User: How does this starting nanobody sit on its target, a YmaF family protein from Caloranaerobacter?

Target: MYPFIRTHIHRYKGKTSYNKGHLHEFRGITSEPIPLWRGHVHFYKGYTTINKKHNHYYMGFTSGPVKVPGGHVHYINGRTSYNKGHSHKYVDKTSKQKYRY

Nanobody, numbered sequentially: QVQLQESGGGLVQAGGSLRLSCAASGTTFRILLAGWYRQAPGKEREFVAAINLTGQIVYADSVKGRFTISRDNAKNTVYLQMNSLKPEDTAVYYCAVDPDDRGDPEVKLYWGQGTQVTVSS

Computed backbone of the complex, before any changes:
């Protein structure tokens, strides 16, 4: 039986790596928690900003929770979709949890 | 509207296997996240497994090593192979999906009606 995890989300915003002479920005919110034995993860998805007349989509599962003063954060880490002959990497730390309900 | 049809449930003896299927229809959008949840009588619904469009997978610890989630993107179908079944796996199993809803960054799950899995001792 999994421990109770109060429903919450995290916000994130960041910039992709440079590739082909540019980068994109991204922002969003995670899903509610996916409970695991040793914590939880979140699903995230979105589209980057438009730069050089294109954007990329991205998605993934976060790291497990990382303790910080006043709660926890997660890391997001991945690569965007391939578009216009390239993709970008991203690594970012989410906000602390925002409880819902 | 996305419609989900689960199949493959039934009665099986402990140690046996079942394969659940969930076919998604009624959408032109690809499925970004698909997963399985289950609910036993008198208990809260619990997470079982999820797979996203890029092939990343998460399992609940209680099923890791025994269950395998997979998907067929061409058929918009997700599968749950359940091996080494235990009486504790008895539950209604629900498929849930988040379709690609461009312009809405929030994850919103659509749910199937469920399929009963009963594991006898």
């Amino acid at each position: 039986m999994y421990p109770f995890i109060r429903t919450h989300i995290h916000r994130y915003k960041g910039k992709t790596s440079y590739n082909k002479g540019h980068l994109h920005e991204f922002r969003g919110i995670t899903s509610e928690p996916i409970p695991l034995w040793r914590g939880h993860v979140h699903f995230y998805k979105g589209y980057t900003t438009i730069n050089k007349k294109h954007n990329h989509y991205y998605m993934g599962f976060t790291s497990g929770p990382v303790k910080v003063p006043g709660g926890h954060v997660h890391y997001i880490n991945g690569r965007t979709s391939y578009n216009k002959g390239h993709s970008h990497k991203y690594v970012d730390k989410t906000s602390k949890q925002k409880y819902r309900y | 509207q996305v419609q989900l049809q689960e199949s493959g449930g039934g009665l099986v003896q402990a140690g046996g296997s079942l394969r659940l299927s969930c076919a998604a229809s009624g959408t032109t959008f690809r499925i970004l996240l698909a997963g399985w949840y289950r609910q036993a009588p008198g208990k809260e619904r619990e997470f079982v497994a999820a797979i996203n469009l890029t092939g990343q997978i998460v399992y609940a610890d209680s099923v890791k090593g025994r269950f395998t989630i997979s998907r067929d993107n061409a058929k918009n179908t997700v599968y749950l192979q359940m091996n080494s079944l235990k009486p504790e796996d008895t539950a209604v199993y629900y498929c849930a999906v988040d379709p690609d809803d461009r312009g809405d960054p929030e994850v919103k799950l659509y749910w199937g009606q469920g399929t009963q899995v009963t594991v006898s001792s």

Advisor: It lies across the target's strands and neighbouring loops. CDR1 and CDR2 cover target Phe43, Met59 and Phe61, CDR3 forms salt bridges with target Lys45 and Arg100, and the framework meets the target's Ile34–Trp37 loop. All structures and outcomes here are computed, with no experimental testing behind them.

User: What does Arg30→Asn + Val58→Trp do?

Advisor: It is predicted to bind much more weakly. Arg30 in CDR1 grazes target Tyr47 and Tyr57, while Val58 in CDR2 sits against target Leu36, Val41 and Phe61. The variant has no reliable pose. Tryptophan may be too bulky there, but either swap could be responsible.

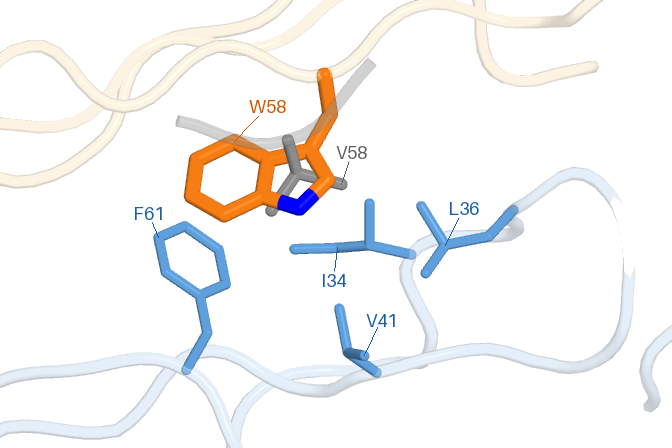
Val58→Trp beside target Ile34, Leu36, Val41 and Phe61, with the old side chain gray, the new one orange and target residues blue. In every panel, a dashed line is a polar contact in that particular model; the text counts only contacts that most of the models share.

User: And Leu32→Gly?

Advisor: That is a large predicted loss. Leu32 in CDR1 rests on target Lys45 and Met59, and with glycine no convincing complex forms. Removing the side chain probably sacrifices packing and loosens the loop.

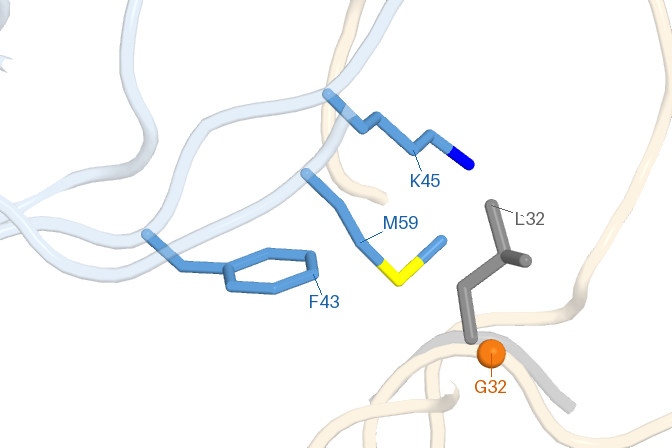
Leu32→Gly with target Phe43, Lys45 and Met59.

User: What about Leu53→Phe + Asp98→Glu?

Advisor: The predicted effect is negative. In CDR2, phenylalanine touches target Met59 as leucine does. In CDR3, Glu98 keeps the salt bridge to target Lys45 and adds packing against it. Binder Asp101 gains a bridge to that lysine, while binder Val58 loses target Leu36. These mixed changes don't clearly explain the result.

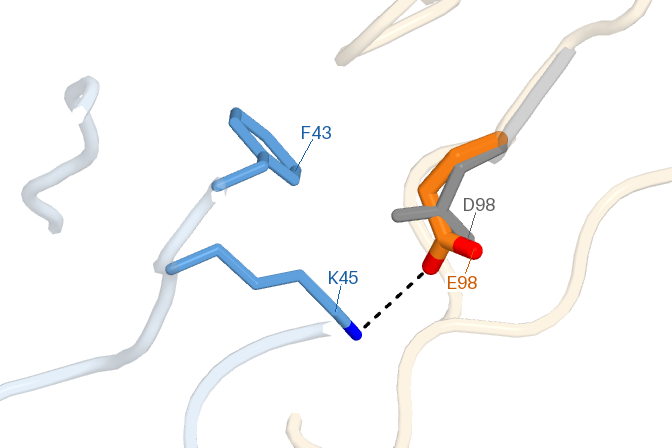
Asp98→Glu with target Phe43 and Lys45.

User: How does Arg30→Tyr + Gln56→Leu fare?

Advisor: It comes out far behind in the prediction. Gln56 in CDR2 normally lies on target Phe61, and Arg30 skims the target tyrosines. With no dependable pose for the variant, the cause is unclear.

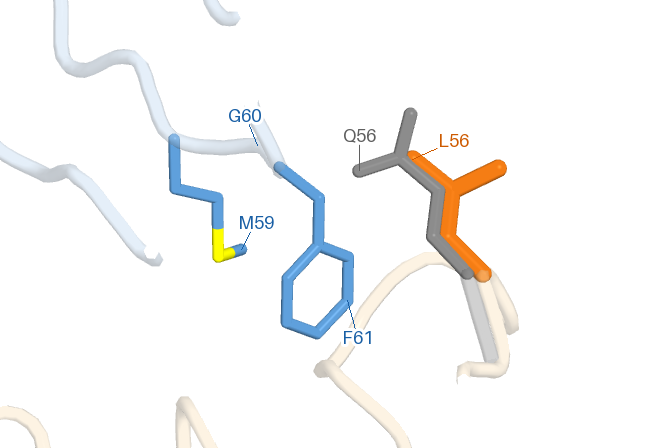
Gln56→Leu with target Met59, Gly60 and Phe61.

User: What happens with Leu32→Asp?

Advisor: It is predicted to bind more tightly and becomes the running best. Aspartate keeps leucine's packing on target Lys45 and Met59, reaches target Phe43, and forms a salt bridge with the lysine. Binder Arg30 and Asp100 gain hydrogen bonds to target Tyr47, and the backbone of binder Pro99 gains one to Lys45. Pairing the charges seems to settle both CDR1 and CDR3.

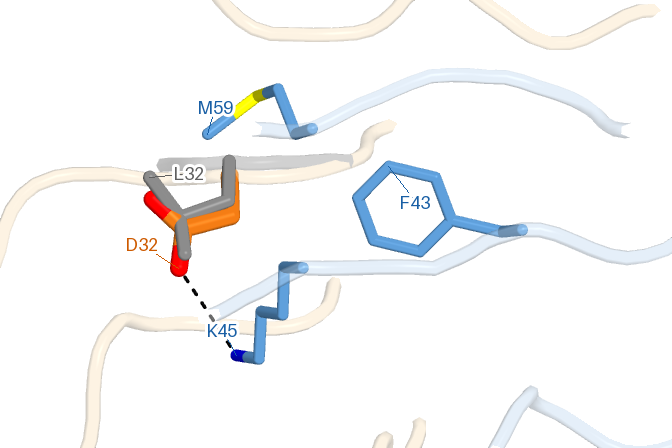
Leu32→Asp with target Phe43, Lys45 and Met59.

User: With Asp32 in place, what about Arg30→Tyr + Gln56→Ser + Asp104→Gln?

Advisor: The predicted effect is strongly negative. Tyr30 makes no lasting contact where arginine hydrogen-bonds to target Tyr47, and binder Asp100 loses its bond to that tyrosine too. Ser56 still touches target Phe61, and position 104 in CDR3 only brushes target Lys45 either way. The lost bonds are a plausible cause, though no swap is isolated.

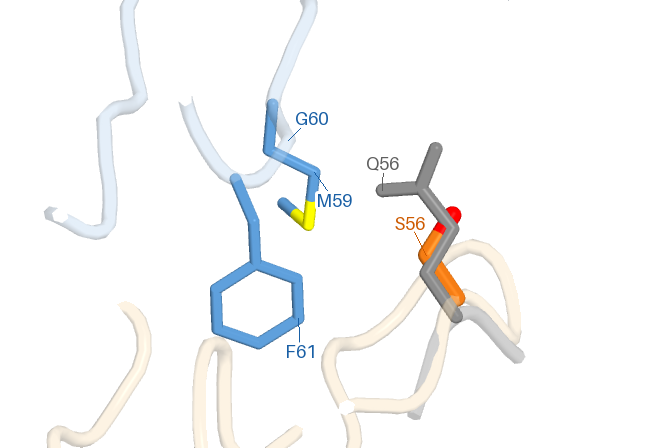
Gln56→Ser with target Met59, Gly60 and Phe61.

User: And Leu33→Tyr + Gln56→Pro?

Advisor: Binding is predicted to be far weaker. Leu33 in CDR1 nestles against target Phe43 and Phe61, and Gln56 shares Phe61. The variant has no trustworthy pose. Tyrosine might crowd those rings, or proline might distort CDR2.

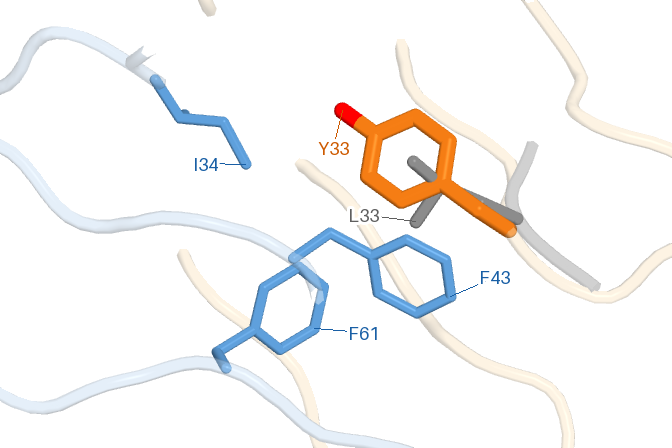
Leu33→Tyr with target Ile34, Phe43 and Phe61.

User: What does Asp32→Glu do?

Advisor: It brings a large predicted loss. Asp32 bridges to target Lys45 while fitting against target Phe43 and Met59, but glutamate yields no reliable pose. The charge is the same, so the extra carbon probably misplaces the carboxylate in a tight space.

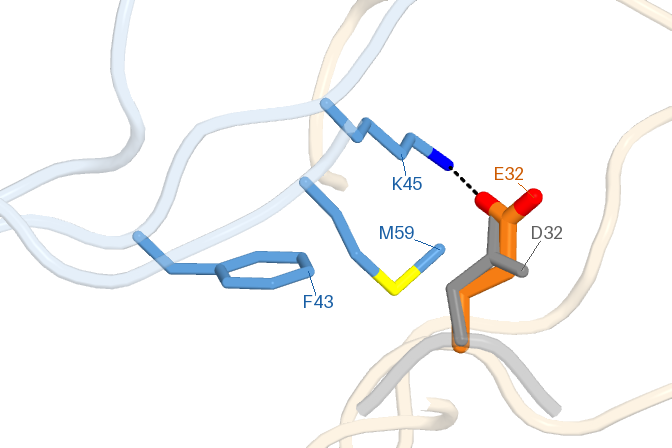
Asp32→Glu with target Phe43, Lys45 and Met59.

User: How about Leu53→Tyr + Asp98→Asn?

Advisor: This pair comes out ahead in the prediction and joins the running best. Tyr53 covers target Tyr57 and Met59, as leucine does by this stage, and Asn98 trades a salt bridge to target Lys45 for a hydrogen bond. The ring may pack more broadly, or a neutral amide may ease repulsion among the acids around the lysine. Neither swap can be credited alone.

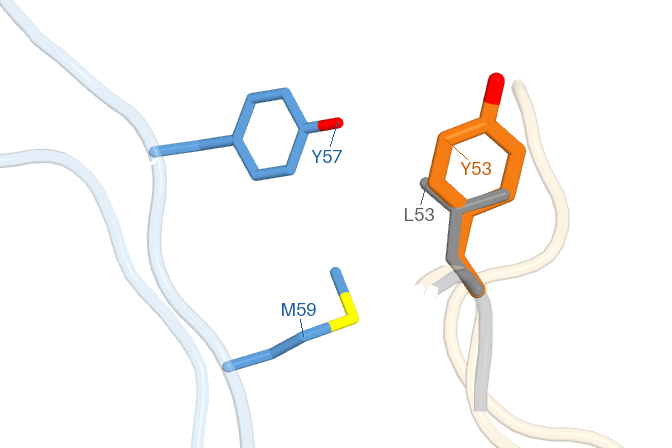
Leu53→Tyr with target Tyr57 and Met59.

User: What about Arg30→Ser + Asp100→Lys?

Advisor: The variant is predicted to bind much more weakly. Both original residues hydrogen-bond to target Tyr47, and Arg30 also leans on target Tyr57. No credible pose remains. Serine may be too short, and the new lysine may be repelled by target Lys45.

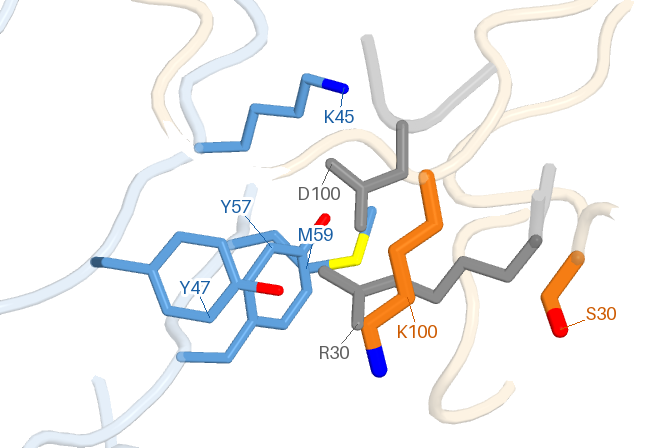
Arg30→Ser and Asp100→Lys with target Lys45, Tyr47, Tyr57 and Met59.

User: And Tyr59→Gly in the binder?

Advisor: Predicted binding is about the same, so the running best stays. This CDR2 position only grazes target Leu36 with either residue. Binder Val58 loses its packing on that leucine, at little apparent cost.

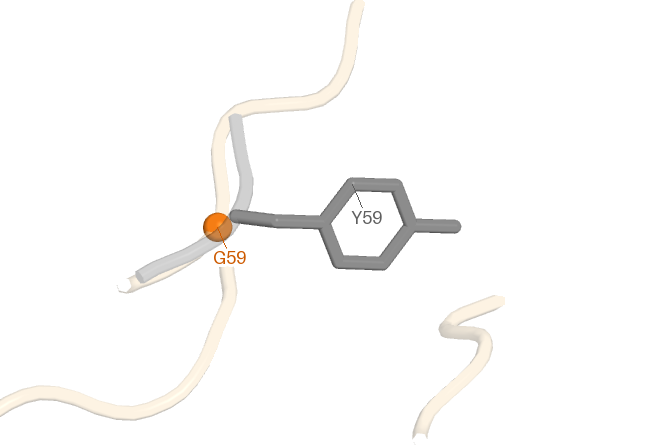
Binder Tyr59→Gly, with no target residue near enough to draw.

User: What does Asp101→Glu change?

Advisor: The predicted effect is neutral, and Asp101 stays. Its salt bridge to target Lys45 fades to a glancing contact with glutamate. Perhaps the lysine's other partners suffice.

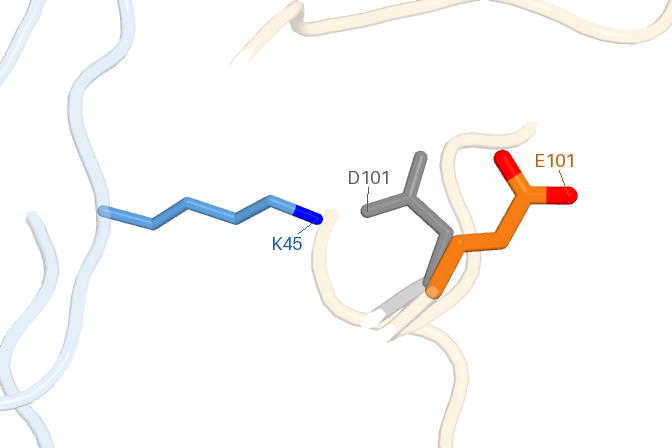
Asp101→Glu with target Lys45.

User: And Pro99→Met?

Advisor: It comes out level in the prediction and isn't kept. Both residues hydrogen-bond to target Lys45 through the backbone, which probably explains why the side chain matters little.

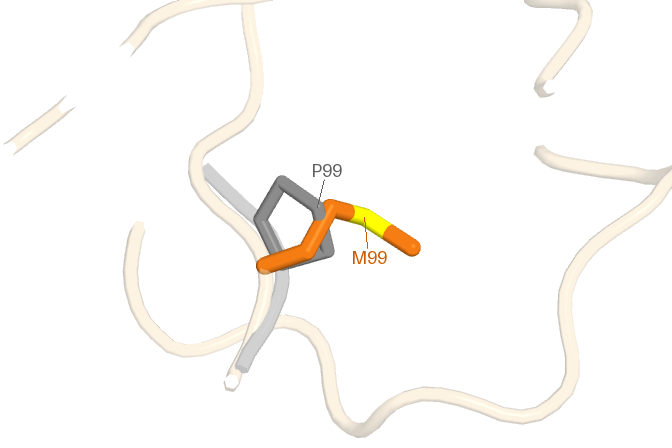
Pro99→Met, with no target residue near enough to draw.

User: How does Pro105→Trp do?

Advisor: There is no clear predicted gain or loss, so proline stays. It rests on target Ile29 from CDR3, whereas tryptophan hardly reaches that residue, suggesting a dispensable contact.

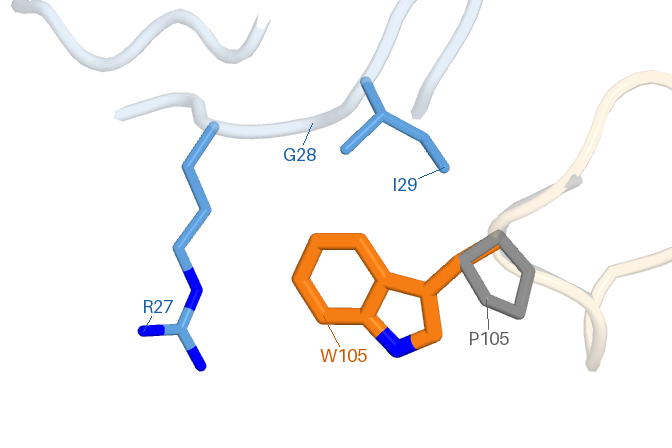
Pro105→Trp with target Arg27, Gly28 and Ile29.

User: What about Arg102→Thr?

Advisor: Predicted binding is essentially unchanged, and arginine is retained. In the running best this CDR3 residue only skims target Tyr47, so threonine's lack of a stable contact seems to cost little.

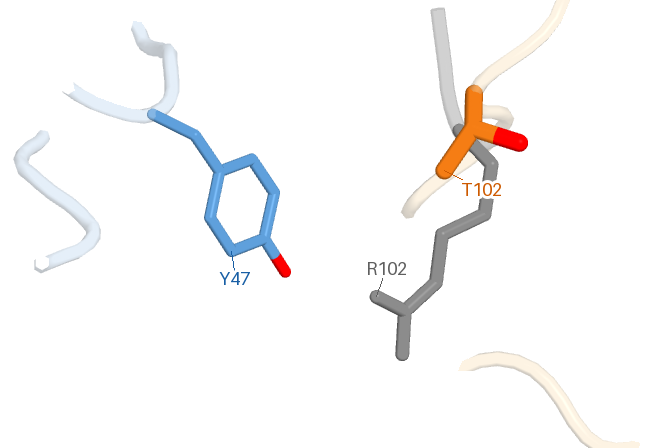
Arg102→Thr with target Tyr47.

User: And Tyr53→Trp + Asn98→Arg + Asp100→Thr?

Advisor: That falls far behind in the prediction. The original residues provide packing on target Tyr57 and Met59 and hydrogen bonds to target Lys45 and Tyr47, while the variant has no dependable pose. Arginine beside the lysine is a plausible problem, but the other swaps may contribute.

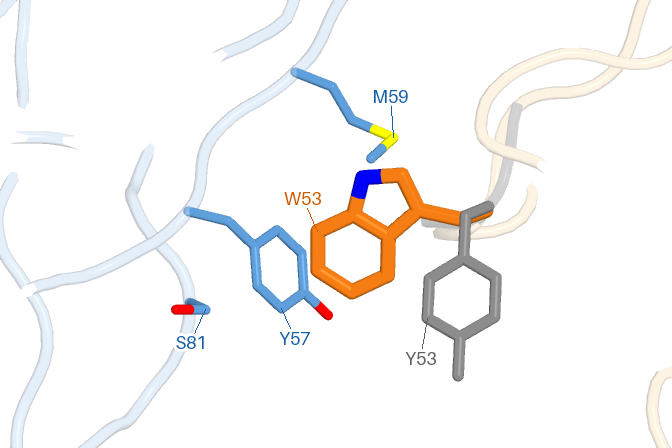
Tyr53→Trp, overlaid on the running best's pose, with target Tyr57, Met59 and Ser81.

User: What happens with Asn52→Thr + Val58→Leu + Val107→Ile?

Advisor: It is a predicted gain, and all three swaps enter the running best. Thr52 in CDR2 keeps asparagine's contacts with target Phe43, Met59 and Phe61. Leu58 adds target Ile34 to valine's Leu36 and Phe61. In CDR3, Ile107 extends from target Ser31 and Phe43 to Thr30, Tyr44 and Lys45. Binder Gln56 also gains a hydrogen bond to the backbone of target Met59. Slightly larger aliphatic side chains probably fill the space better, though their separate contributions are unknown.

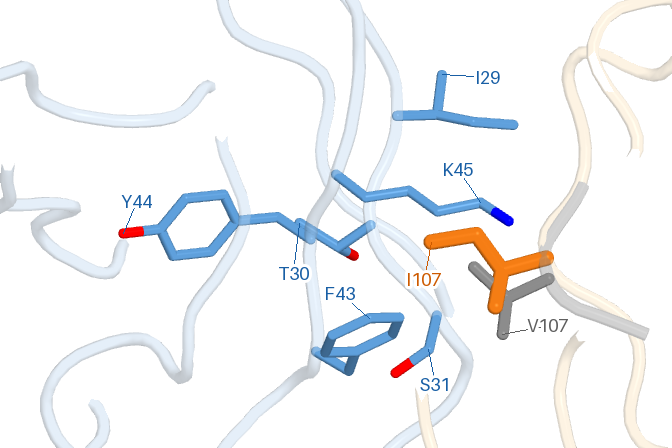
Val107→Ile with target Ile29, Thr30, Ser31, Phe43, Tyr44 and Lys45.

User: Which design is best overall?

Advisor: That variant, which carries Leu32→Asp + Asn52→Thr + Leu53→Tyr + Val58→Leu + Asp98→Asn + Val107→Ile. It is predicted to bind much more tightly than the start, with a confidently modelled interface.

Final sequence: QVQLQESGGGLVQAGGSLRLSCAASGTTFRIDLAGWYRQAPGKEREFVAAITYTGQILYADSVKGRFTISRDNAKNTVYLQMNSLKPEDTAVYYCAVNPDDRGDPEIKLYWGQGTQVTVSS

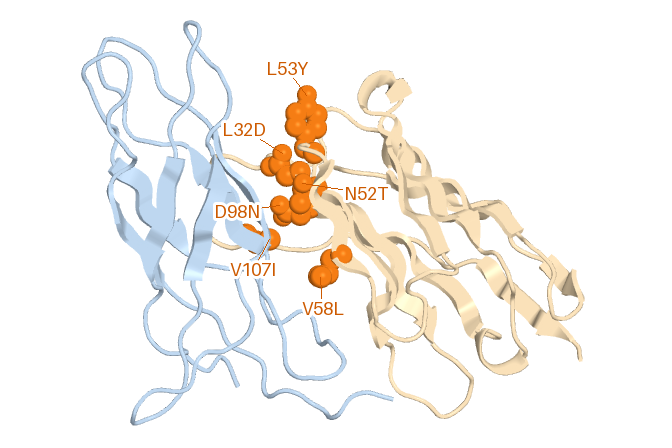
The final complex, with the target pale blue, the binder pale orange and side chains that differ from the start as orange spheres.

User: So what does this target want from a binder?

Advisor: The predictions favor short polar partners around target Lys45. The clearest case is binder Asp32, supported by Asn98, Asp101 and the backbone at position 99. Target Tyr47 takes hydrogen bonds from binder Arg30 and Asp100. Every variant replacing either is a large predicted loss, though always alongside other swaps.

On the hydrophobic face of target Phe43, Met59 and Phe61, the predictions favor moderate side chains: binder Leu33, Thr52, Leu58 and Ile107, with Gln56 alongside and Tyr53 reaching target Tyr57. Binder Phe47 and Asp61 meet the target's Ile34–Trp37 loop, and Glu106 pairs with target Arg100, though none of these is varied.

Binder positions 59, 99, 101, 102 and 105 each tolerate the swap tried. The predictions argue against glycine or glutamate at 32. Less certainly, since the evidence comes from combined swaps, they disfavor bulky aromatics at 33 or 58, proline at 56, and positive charge at 98 or 100, close to target Lys45.